# Mutating a minibinder against a YdhG-like protein

The target is a YdhG-like domain-containing protein from Gammaproteobacteria.

Target sequence: MQSDIENKFDAYPADARQRLYEIRRLIFEMADELKLGVITEELKWGEASYCSKIGSPIRLDWKEKHPNQVSLFVHCQTQLMETYKELYADRLAFVGKREIQLPLSAPMPLTELRSCIAMALQYHQLKHLPLLGA

Starting binder: SLSLGRRLSPAQRAELARIMVELDRAMAGKASPAARERVRRRFVELEAAGSLDDFAEIAEMIVETVRDEGLPAIAEHFERELEALVEDIRRSQ

Predicted starting complex, target first:
Amino acid sequence: MQSDIENKFDAYPADARQRLYEIRRLIFEMADELKLGVITEELKWGEASYCSKIGSPIRLDWKEKHPNQVSLFVHCQTQLMETYKELYADRLAFVGKREIQLPLSAPMPLTELRSCIAMALQYHQLKHLPLLGA
Amino acid sequence: SLSLGRRLSPAQRAELARIMVELDRAMAGKASPAARERVRRRFVELEAAGSLDDFAEIAEMIVETVRDEGLPAIAEHFERELEALVEDIRRSQ
């Protein structure tokens, strides 16, 4: 039986769906590399949400009003977005306090994205450090 | 255009009002007065939200305020109710 997230992603355009699955794979690879144990994967507020026991949730989605991109979201009340902007303002696109925009026309920015994912997955261990330990 | 709150159906508006009253009642005597006031202000912001995305974000902030007060069971219950309302609004668009 397909999960609710699989049902949601599989209904999206093929290029967006493929990119969302690529980012999902990267989240699980980072969790394994960092030895974080089980990632809770569930729909939260209509978005695919991924969280470790010591982290802050990462969410992934595609929005019909912005068809040529996918998005990685973080919790707006954390230090994550302000840290990402400090480190990657010239390499990643940000909107507000929770959104990294990832154009489908561009290759995935693996170095920056791995860093952002690692910070979110370990957030509560890093939140007292300058720039979340970067 | 009009705020999302003015575009809600009568049933959706009634559900939002019910959730607000019940959450405040659930927080009474358990959460700080400051947290209760913050939640009350967030509900005012929900009614003024310009989009469903903004509405959902504010609703999630309400739930996180409750969770931060050490009330995870209350937070979980109202998270489910607010998520269901957001989904209902989305389907009616």
């Amino acid at each position: 039986m397909q999960s609710d997230i699989e049902n949601k992603f599989d209904a999206y355009p093929a290029d967006a769906r493929q990119r969302l699955y690529e980012i999902r794979r990267l989240i699980f690879e980072m969790a394994d590399e960092l030895k974080l144990g089980v990632i809770t994967e569930e729909l939260k507020w209509g978005e695919a949400s991924y969280c470790s026991k010591i982290g802050s949730p990462i969410r992934l989605d595609w929005k019909e009003k912005h068809p040529n991109q996918v998005s990685l979201f973080v919790h707006c009340q954390t230090q994550l977005m302000e840290t990402y902007k400090e480190l990657y303002a010239d390499r990643l696109a940000f909107v507000g306090k929770r959104e990294i925009q990832l154009p489908l026309s561009a290759p995935m920015p693996l170095t920056e994205l791995r860093s952002c994912i690692a910070m979110a997955l370990q957030y509560h261990q890093l939140k007292h450090l300058p720039l979340l330990g970067a | 255009s009009l705020s999302l709150g003015r575009r809600l159906s009568p049933a959706q508006r009634a559900e939002l009002a019910r959730i607000m009253v019940e959450l405040d009642r659930a927080m009474a005597g358990k959460a700080s007065p400051a947290a209760r006031e913050r939640v009350r202000r967030r509900f005012v912001e929900l009614e003024a939200a310009g989009s469903l995305d903004d509405f959902a974000e504010i609703a999630e902030m309400i739930v996180e305020t409750v969770r931060d007060e050490g009330l995870p069971a209350i937070a979980e219950h109202f998270e489910r109710e607010l998520e269901a309302l957001v989904e209902d609004i989305r389907r009616s668009q």

Every structure and outcome below is a computed prediction, and none has been measured in an experiment.

## Step 1: V86W

Binder Val86, in helix 4, rests against target Trp45. Here V86W raises predicted binding, and the variant becomes the reference, the design that later mutations build on.

Trp86 keeps the contact and also reaches Gly46 in the same target loop. Binder Phe55 and Ala56 now meet target Trp45 and binder Glu60 hydrogen-bonds to it, while binder Glu79 and Leu82 lose touch with it. The large ring probably covers this loop more fully than valine can.

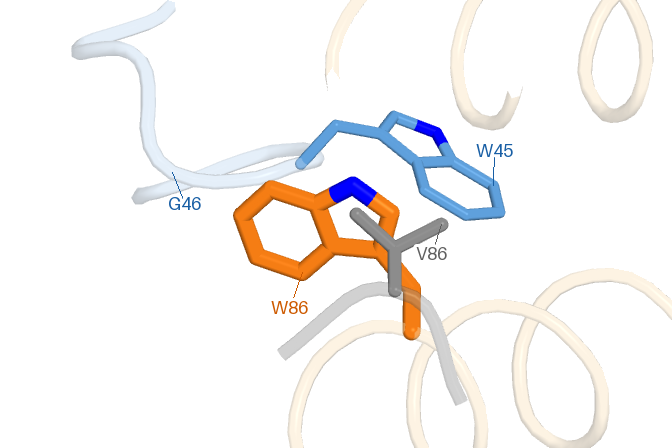
V86W with target Trp45 and Gly46, showing the old side chain in gray, the new one in orange and target residues in blue. In every panel, a dashed line is a polar contact in that particular model; the description keeps to bonds found in a majority of the models.

## Step 2: D53Y, E64L and E83Y

In binder helix 3, Asp53 sits near the like-charged target Glu47, and Glu64 touches target His75 and Gln77. In helix 4, Glu83 lies against target Trp45 and hydrogen-bonds to its backbone. In our computational screen, this trio is predicted to weaken binding greatly, so the reference stays.

No reliable binding pose emerges, and the loss cannot be assigned to any one mutation.

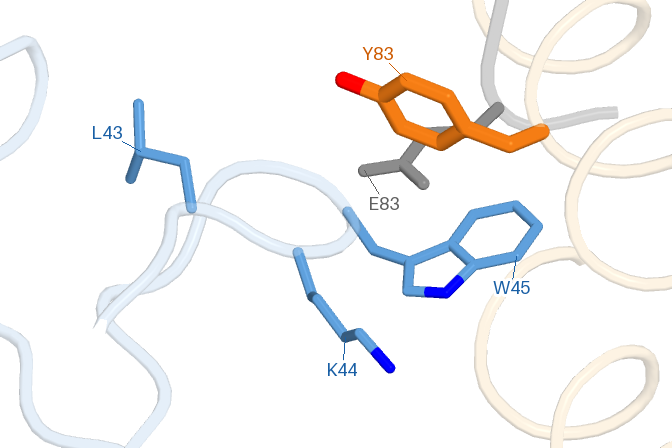
E83Y with target Leu43, Lys44 and Trp45.

## Step 3: E60K

Binder Glu60, in helix 3, touches and hydrogen-bonds to target Trp45 and forms a salt bridge with target Arg59. What is modeled in this case is E60K, and it appears to impair binding severely. It is dropped.

The variant cannot be placed on the target with confidence. A likely cause is that lysine turns attraction to target Arg59 into repulsion.

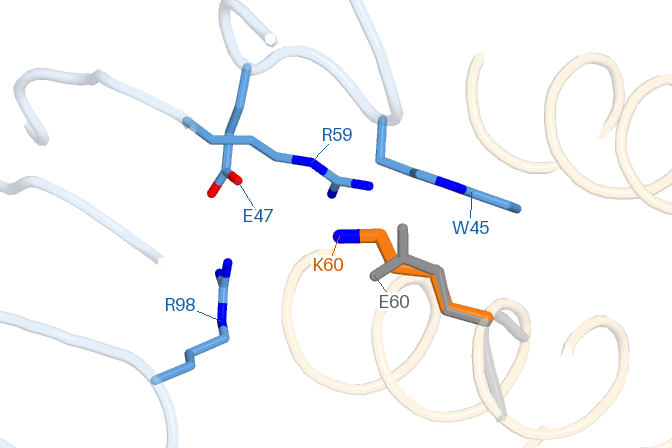
E60K laid onto the earlier design's pose, with target Trp45, Glu47, Arg59 and Arg98.

## Step 4: E83Y

Binder Glu83, with its hydrogen bond to the backbone of target Trp45, now changes alone. The E83Y variant, modeled in complex with the target, is seemingly a weaker binder and is not kept.

Tyr83 still touches target Trp45, but the hydrogen bond is gone and binder Trp86 loses target Gly46. Aromatic bulk seems a poor substitute for that polar anchor.

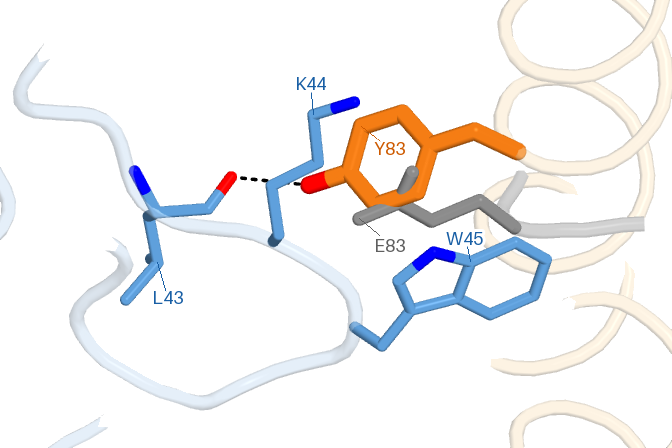
The single mutation E83Y beside target Leu43, Lys44 and Trp45.

## Step 5: E60Q

E60Q preserves the shape of binder Glu60 but removes the charge that pairs with target Arg59. This variant is predicted to bind about as well as the reference, which stays in place.

Gln60 lies against target Trp45 and hydrogen-bonds to Arg59, and binder Leu82 regains contact with Trp45. In this background, a neutral polar partner for the arginine appears sufficient.

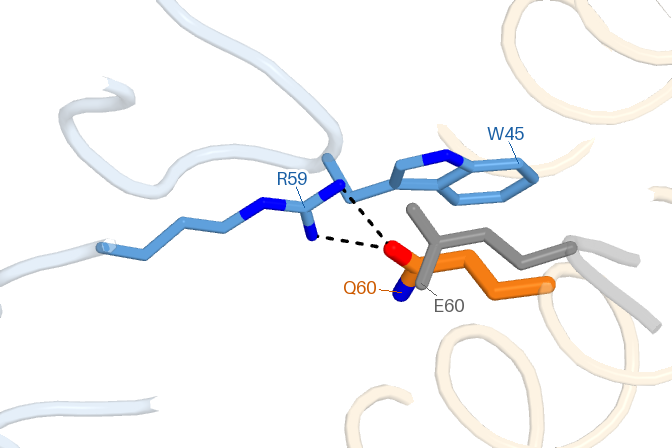
E60Q with target Trp45 and Arg59.

## Step 6: E57R

Binder Glu57, in helix 3, has no consistent contact with the target. Here E57R raises predicted binding, and it joins V86W in the reference.

Arg57 forms a salt bridge with target Glu47 and lies against target Arg98. These gains seem to outweigh the nearby positive charges of target Arg59 and Arg98, along with the loss of binder Phe55's contact and Glu60's hydrogen bond with target Trp45.

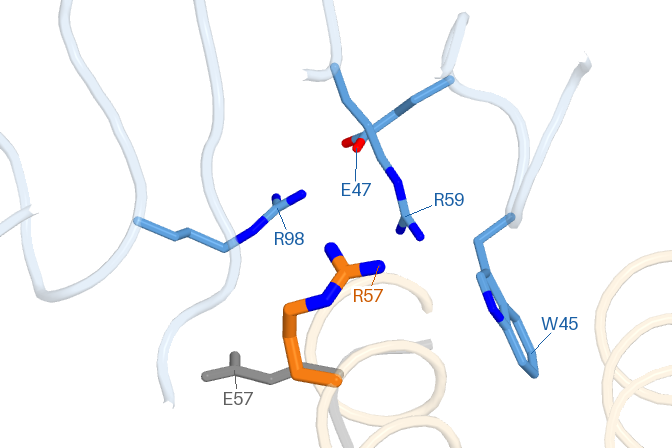
E57R with target Trp45, Glu47, Arg59 and Arg98.

## Step 7: R57D

A short acid replaces binder Arg57, which reaches target Glu47 and Arg98. In our computational screen, R57D is predicted to weaken binding, so arginine stays.

Asp57 finds no lasting partner. It is probably too short to reach target Arg98, and its charge cannot pair with target Glu47. The Trp45 contacts lost in step 6 return, but apparently do not compensate.

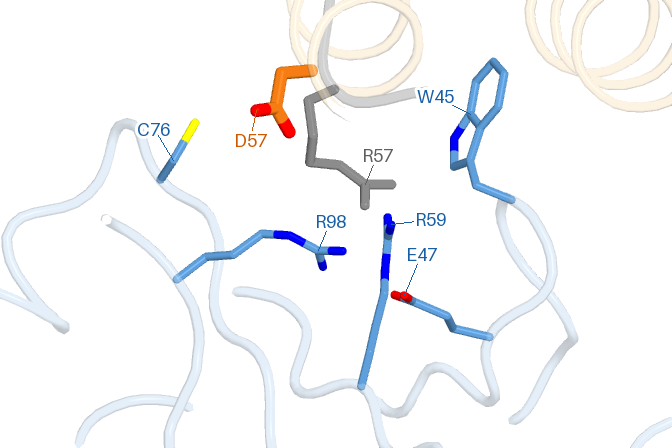
R57D with target Trp45, Glu47, Arg59, Cys76 and Arg98.

## Step 8: A56Q, E60V and W86V

Binder Ala56, Glu60 and Trp86 all touch target Trp45, with Glu60 also engaging target Arg59 and Trp86 target Gly46. The three mutations are modeled together, and they appear to impair binding severely. None is kept.

There is no trustworthy pose to inspect. Disrupted packing around target Trp45 is plausible, but the individual effects cannot be separated.

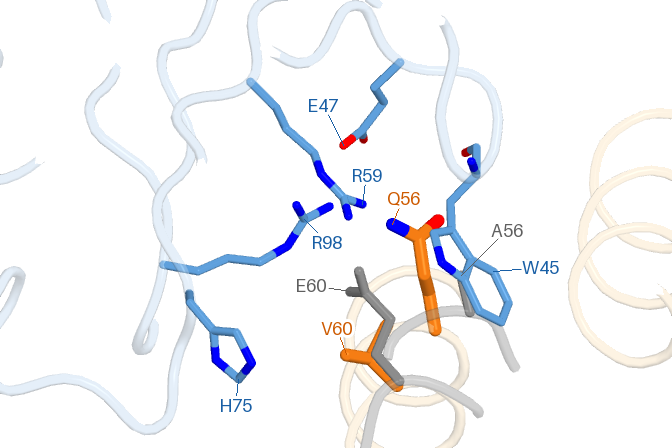
E60V and A56Q with target Trp45, Glu47, Arg59, His75 and Arg98.

## Step 9: E79V

Binder Glu79, in helix 4, forms a salt bridge with Lys44 on a target strand. Modeled in complex with the target, the E79V variant is seemingly a weaker binder and is set aside.

Val79 only grazes target Trp45. Binder Glu60 recovers its hydrogen bond to that residue, but losing the charge pair with Lys44 likely matters more.

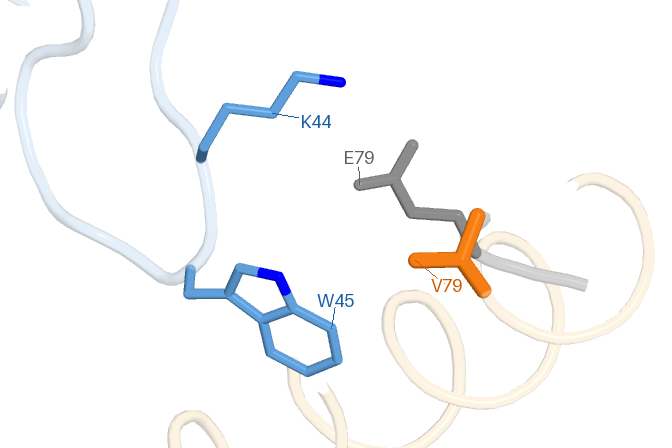
E79V with target Lys44 and Trp45.

## Step 10: E60Q

E60Q returns, now in a binder carrying Arg57, where Glu60 touches target Trp45 and pairs with target Arg59. This variant is predicted to be a weaker binder than the reference, so glutamate stays.

Gln60 makes the same contacts as in step 5, so they do not explain the different outcome. Perhaps the negative charge matters more once binder Arg57 sits near the target's arginines. A mutation tolerated in one background may be costly in another.

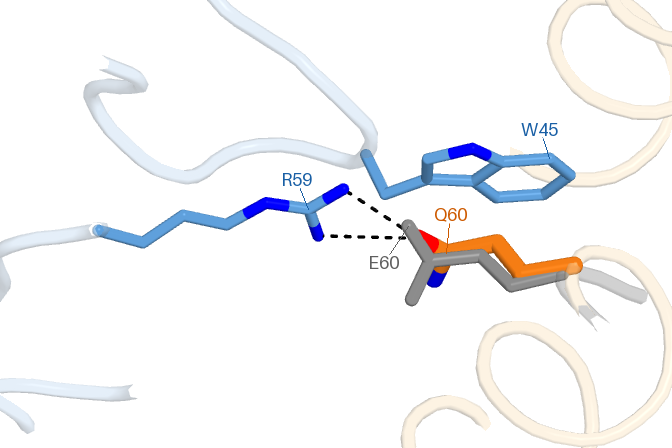
E60Q beside target Trp45 and Arg59.

## Step 11: E64F

Binder Glu64 only brushes His75 and Gln77 in a target loop. Here E64F raises predicted binding, and it enters the reference alongside V86W and E57R.

Phe64 settles against both residues, probably because a flat ring offers them more packing surface than a flexible acid. Binder Glu60 also regains its hydrogen bond to target Trp45, and binder Glu83 gains a salt bridge with target Lys44.

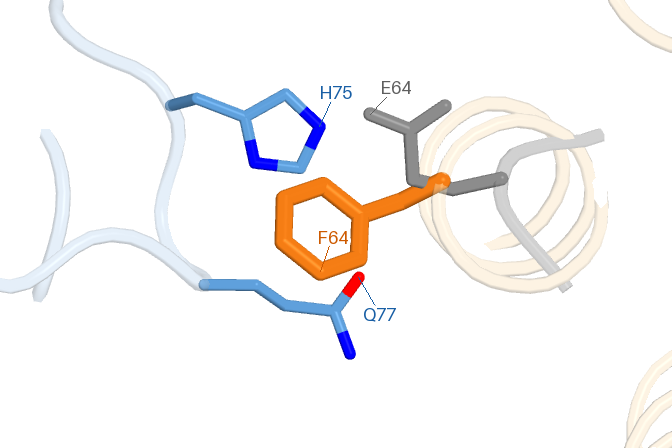
E64F with target His75 and Gln77.

## Step 12: A56I

Binder Ala56, in helix 3, places its methyl group against target Trp45. In our computational screen, A56I is predicted to weaken binding greatly, and it is discarded.

Ile56 still touches Trp45, but its neighbors change partners. Binder Arg57 leaves target Arg98, binder Asp53 pairs with that arginine, and binder Glu60 meets target His75. The contacts alone do not explain so large a loss, though the branched side chain may crowd a space that suits alanine.

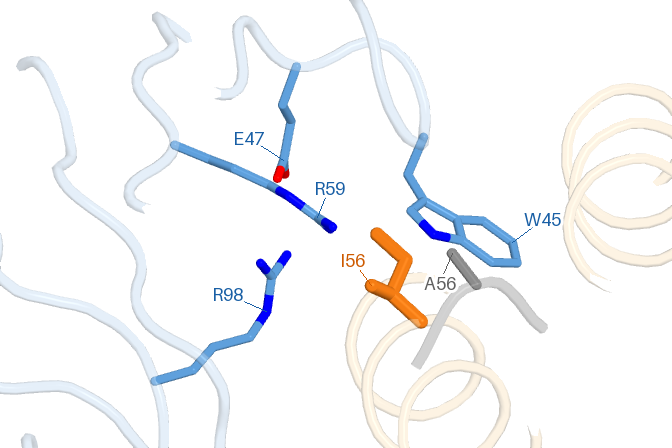
A56I with target Trp45, Glu47, Arg59 and Arg98.

## Step 13: E83S

Binder Glu83 now lies against target Lys44 and Trp45, with a salt bridge to the former and a hydrogen bond to the latter's backbone. What is modeled in this case is E83S, and it appears to impair binding. The reference is unchanged.

Ser83 retains only the packing against Trp45. Both small serine and large tyrosine fall short, suggesting that this position depends on glutamate's polar interactions.

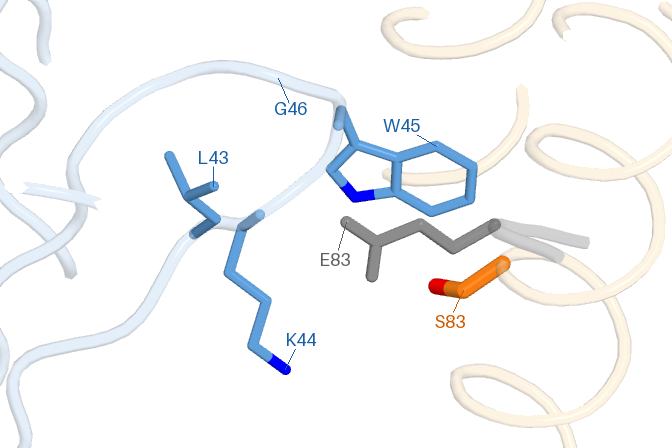
E83S with target Leu43, Lys44, Trp45 and Gly46.

## Step 14: L2A

Binder Leu2 lies in a loop at the N-terminus, without any persistent target contact. The L2A variant, modeled with the target, seems to bind about as well as the reference and is not carried forward.

Ala2 likewise stays out of the interface, which probably explains the indifference.

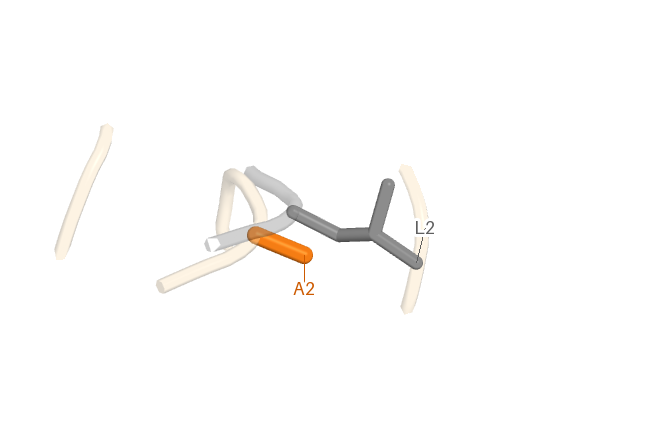
L2A, with no target residue close enough to be drawn.

## Step 15: E60L

A nonpolar side chain replaces binder Glu60, which makes polar contacts with target Trp45 and Arg59. The E60L variant is predicted to be a far weaker binder than the reference and is dropped.

Its placement on the target is uncertain. Like lysine, leucine has no side-chain group to accept a hydrogen bond from target Arg59, which may be why both fare worse than glutamine.

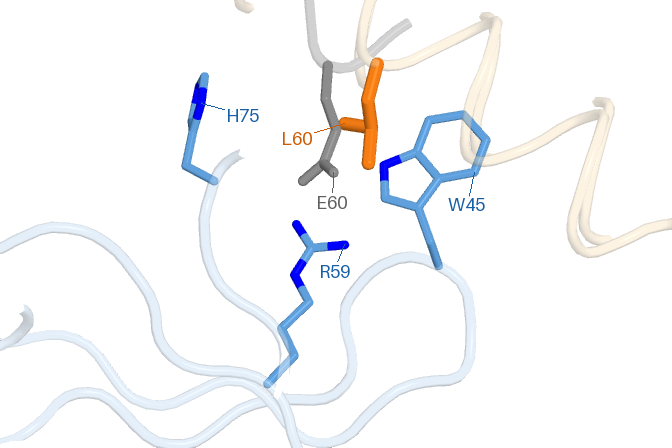
E60L with target Trp45, Arg59 and His75.

## Step 16: R57E

Binder Arg57 still lies against target Arg98 and near target Arg59, though its salt bridge to target Glu47 no longer shows. Here R57E, which restores the starting residue, lowers predicted binding. Arginine is retained.

Glu57 makes only glancing contact with target Cys76. Both acids lose the packing on Arg98, so arginine's reach and flat end group may count for more than any particular salt bridge.

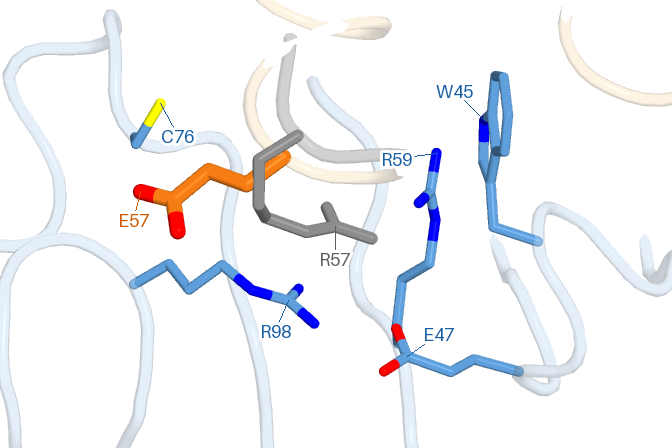
R57E with target Trp45, Glu47, Arg59, Cys76 and Arg98.

## Step 17: E47F, D68E and E79D

The binder's own Glu47, in helix 2, and Asp68, in helix 3, have no regular target contacts. Binder Glu79 touches target Lys44 and pairs with its charge. In our computational screen, the three mutations together are predicted to strengthen binding, and all enter the reference.

Phe47 remains outside the interface, the longer Glu68 forms a salt bridge with target Lys127, and Asp79 preserves the bridge to Lys44. Binder Glu60 loses its hydrogen bond to target Trp45. The new charge pair could contribute, but no variant isolates it, so the gain belongs to the set.

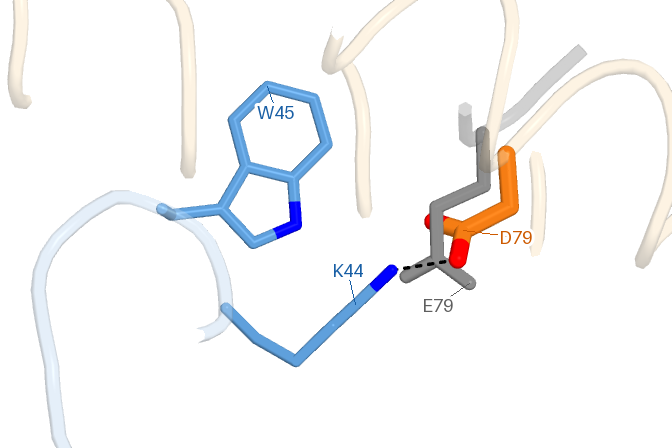
E79D with target Lys44 and Trp45.

## What the predictions favor

The best design overall comes from step 17 and carries E47F, E57R, E64F, D68E, E79D and V86W. It is predicted to bind far better than the starting binder, with a confidently modeled interface.

Final binder: SLSLGRRLSPAQRAELARIMVELDRAMAGKASPAARERVRRRFVELFAAGSLDDFARIAEMIVFTVREEGLPAIAEHFDRELEALWEDIRRSQ

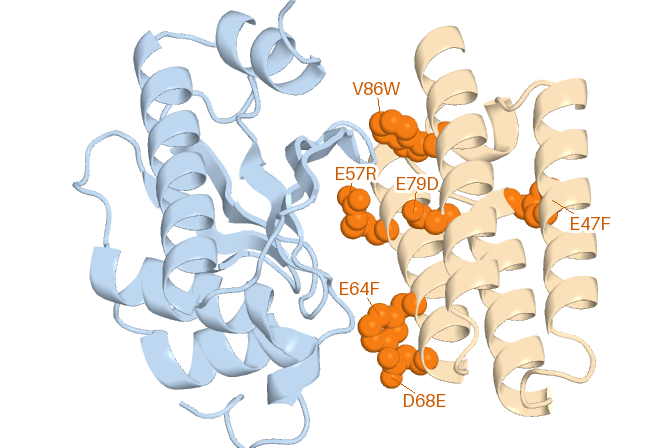
The whole final complex, with the target in pale blue, the binder in pale orange and side chains that differ from the start as orange spheres.

The predictions favor a binder whose helices 3 and 4 surround target Trp45, using Phe55, Ala56, Ala59, Glu60, Glu83 and Trp86. Size preferences are local: tryptophan does better than valine at binder position 86, whereas alanine does much better than isoleucine at 56.

Around this core, the binder's preferred polar residues are Glu60 for target Arg59, Glu83 for target Lys44 and the Trp45 backbone, and an acid at 79 for Lys44. Arginine at 57 is favored against target Arg98 despite their like charges, as is phenylalanine at 64 against target His75 and Gln77. Binder Met61 touches target Cys76 and Gln77, and binder Glu68 reaches target Lys127, though neither is tested alone.

The predictions argue against giving the binder bulk at 56, an acid at 57, or a positive or nonpolar residue at 60, where even glutamine is tolerated only in the background without Arg57. They also disfavor giving up the acids at 79 and 83, even for side chains that still touch target Trp45.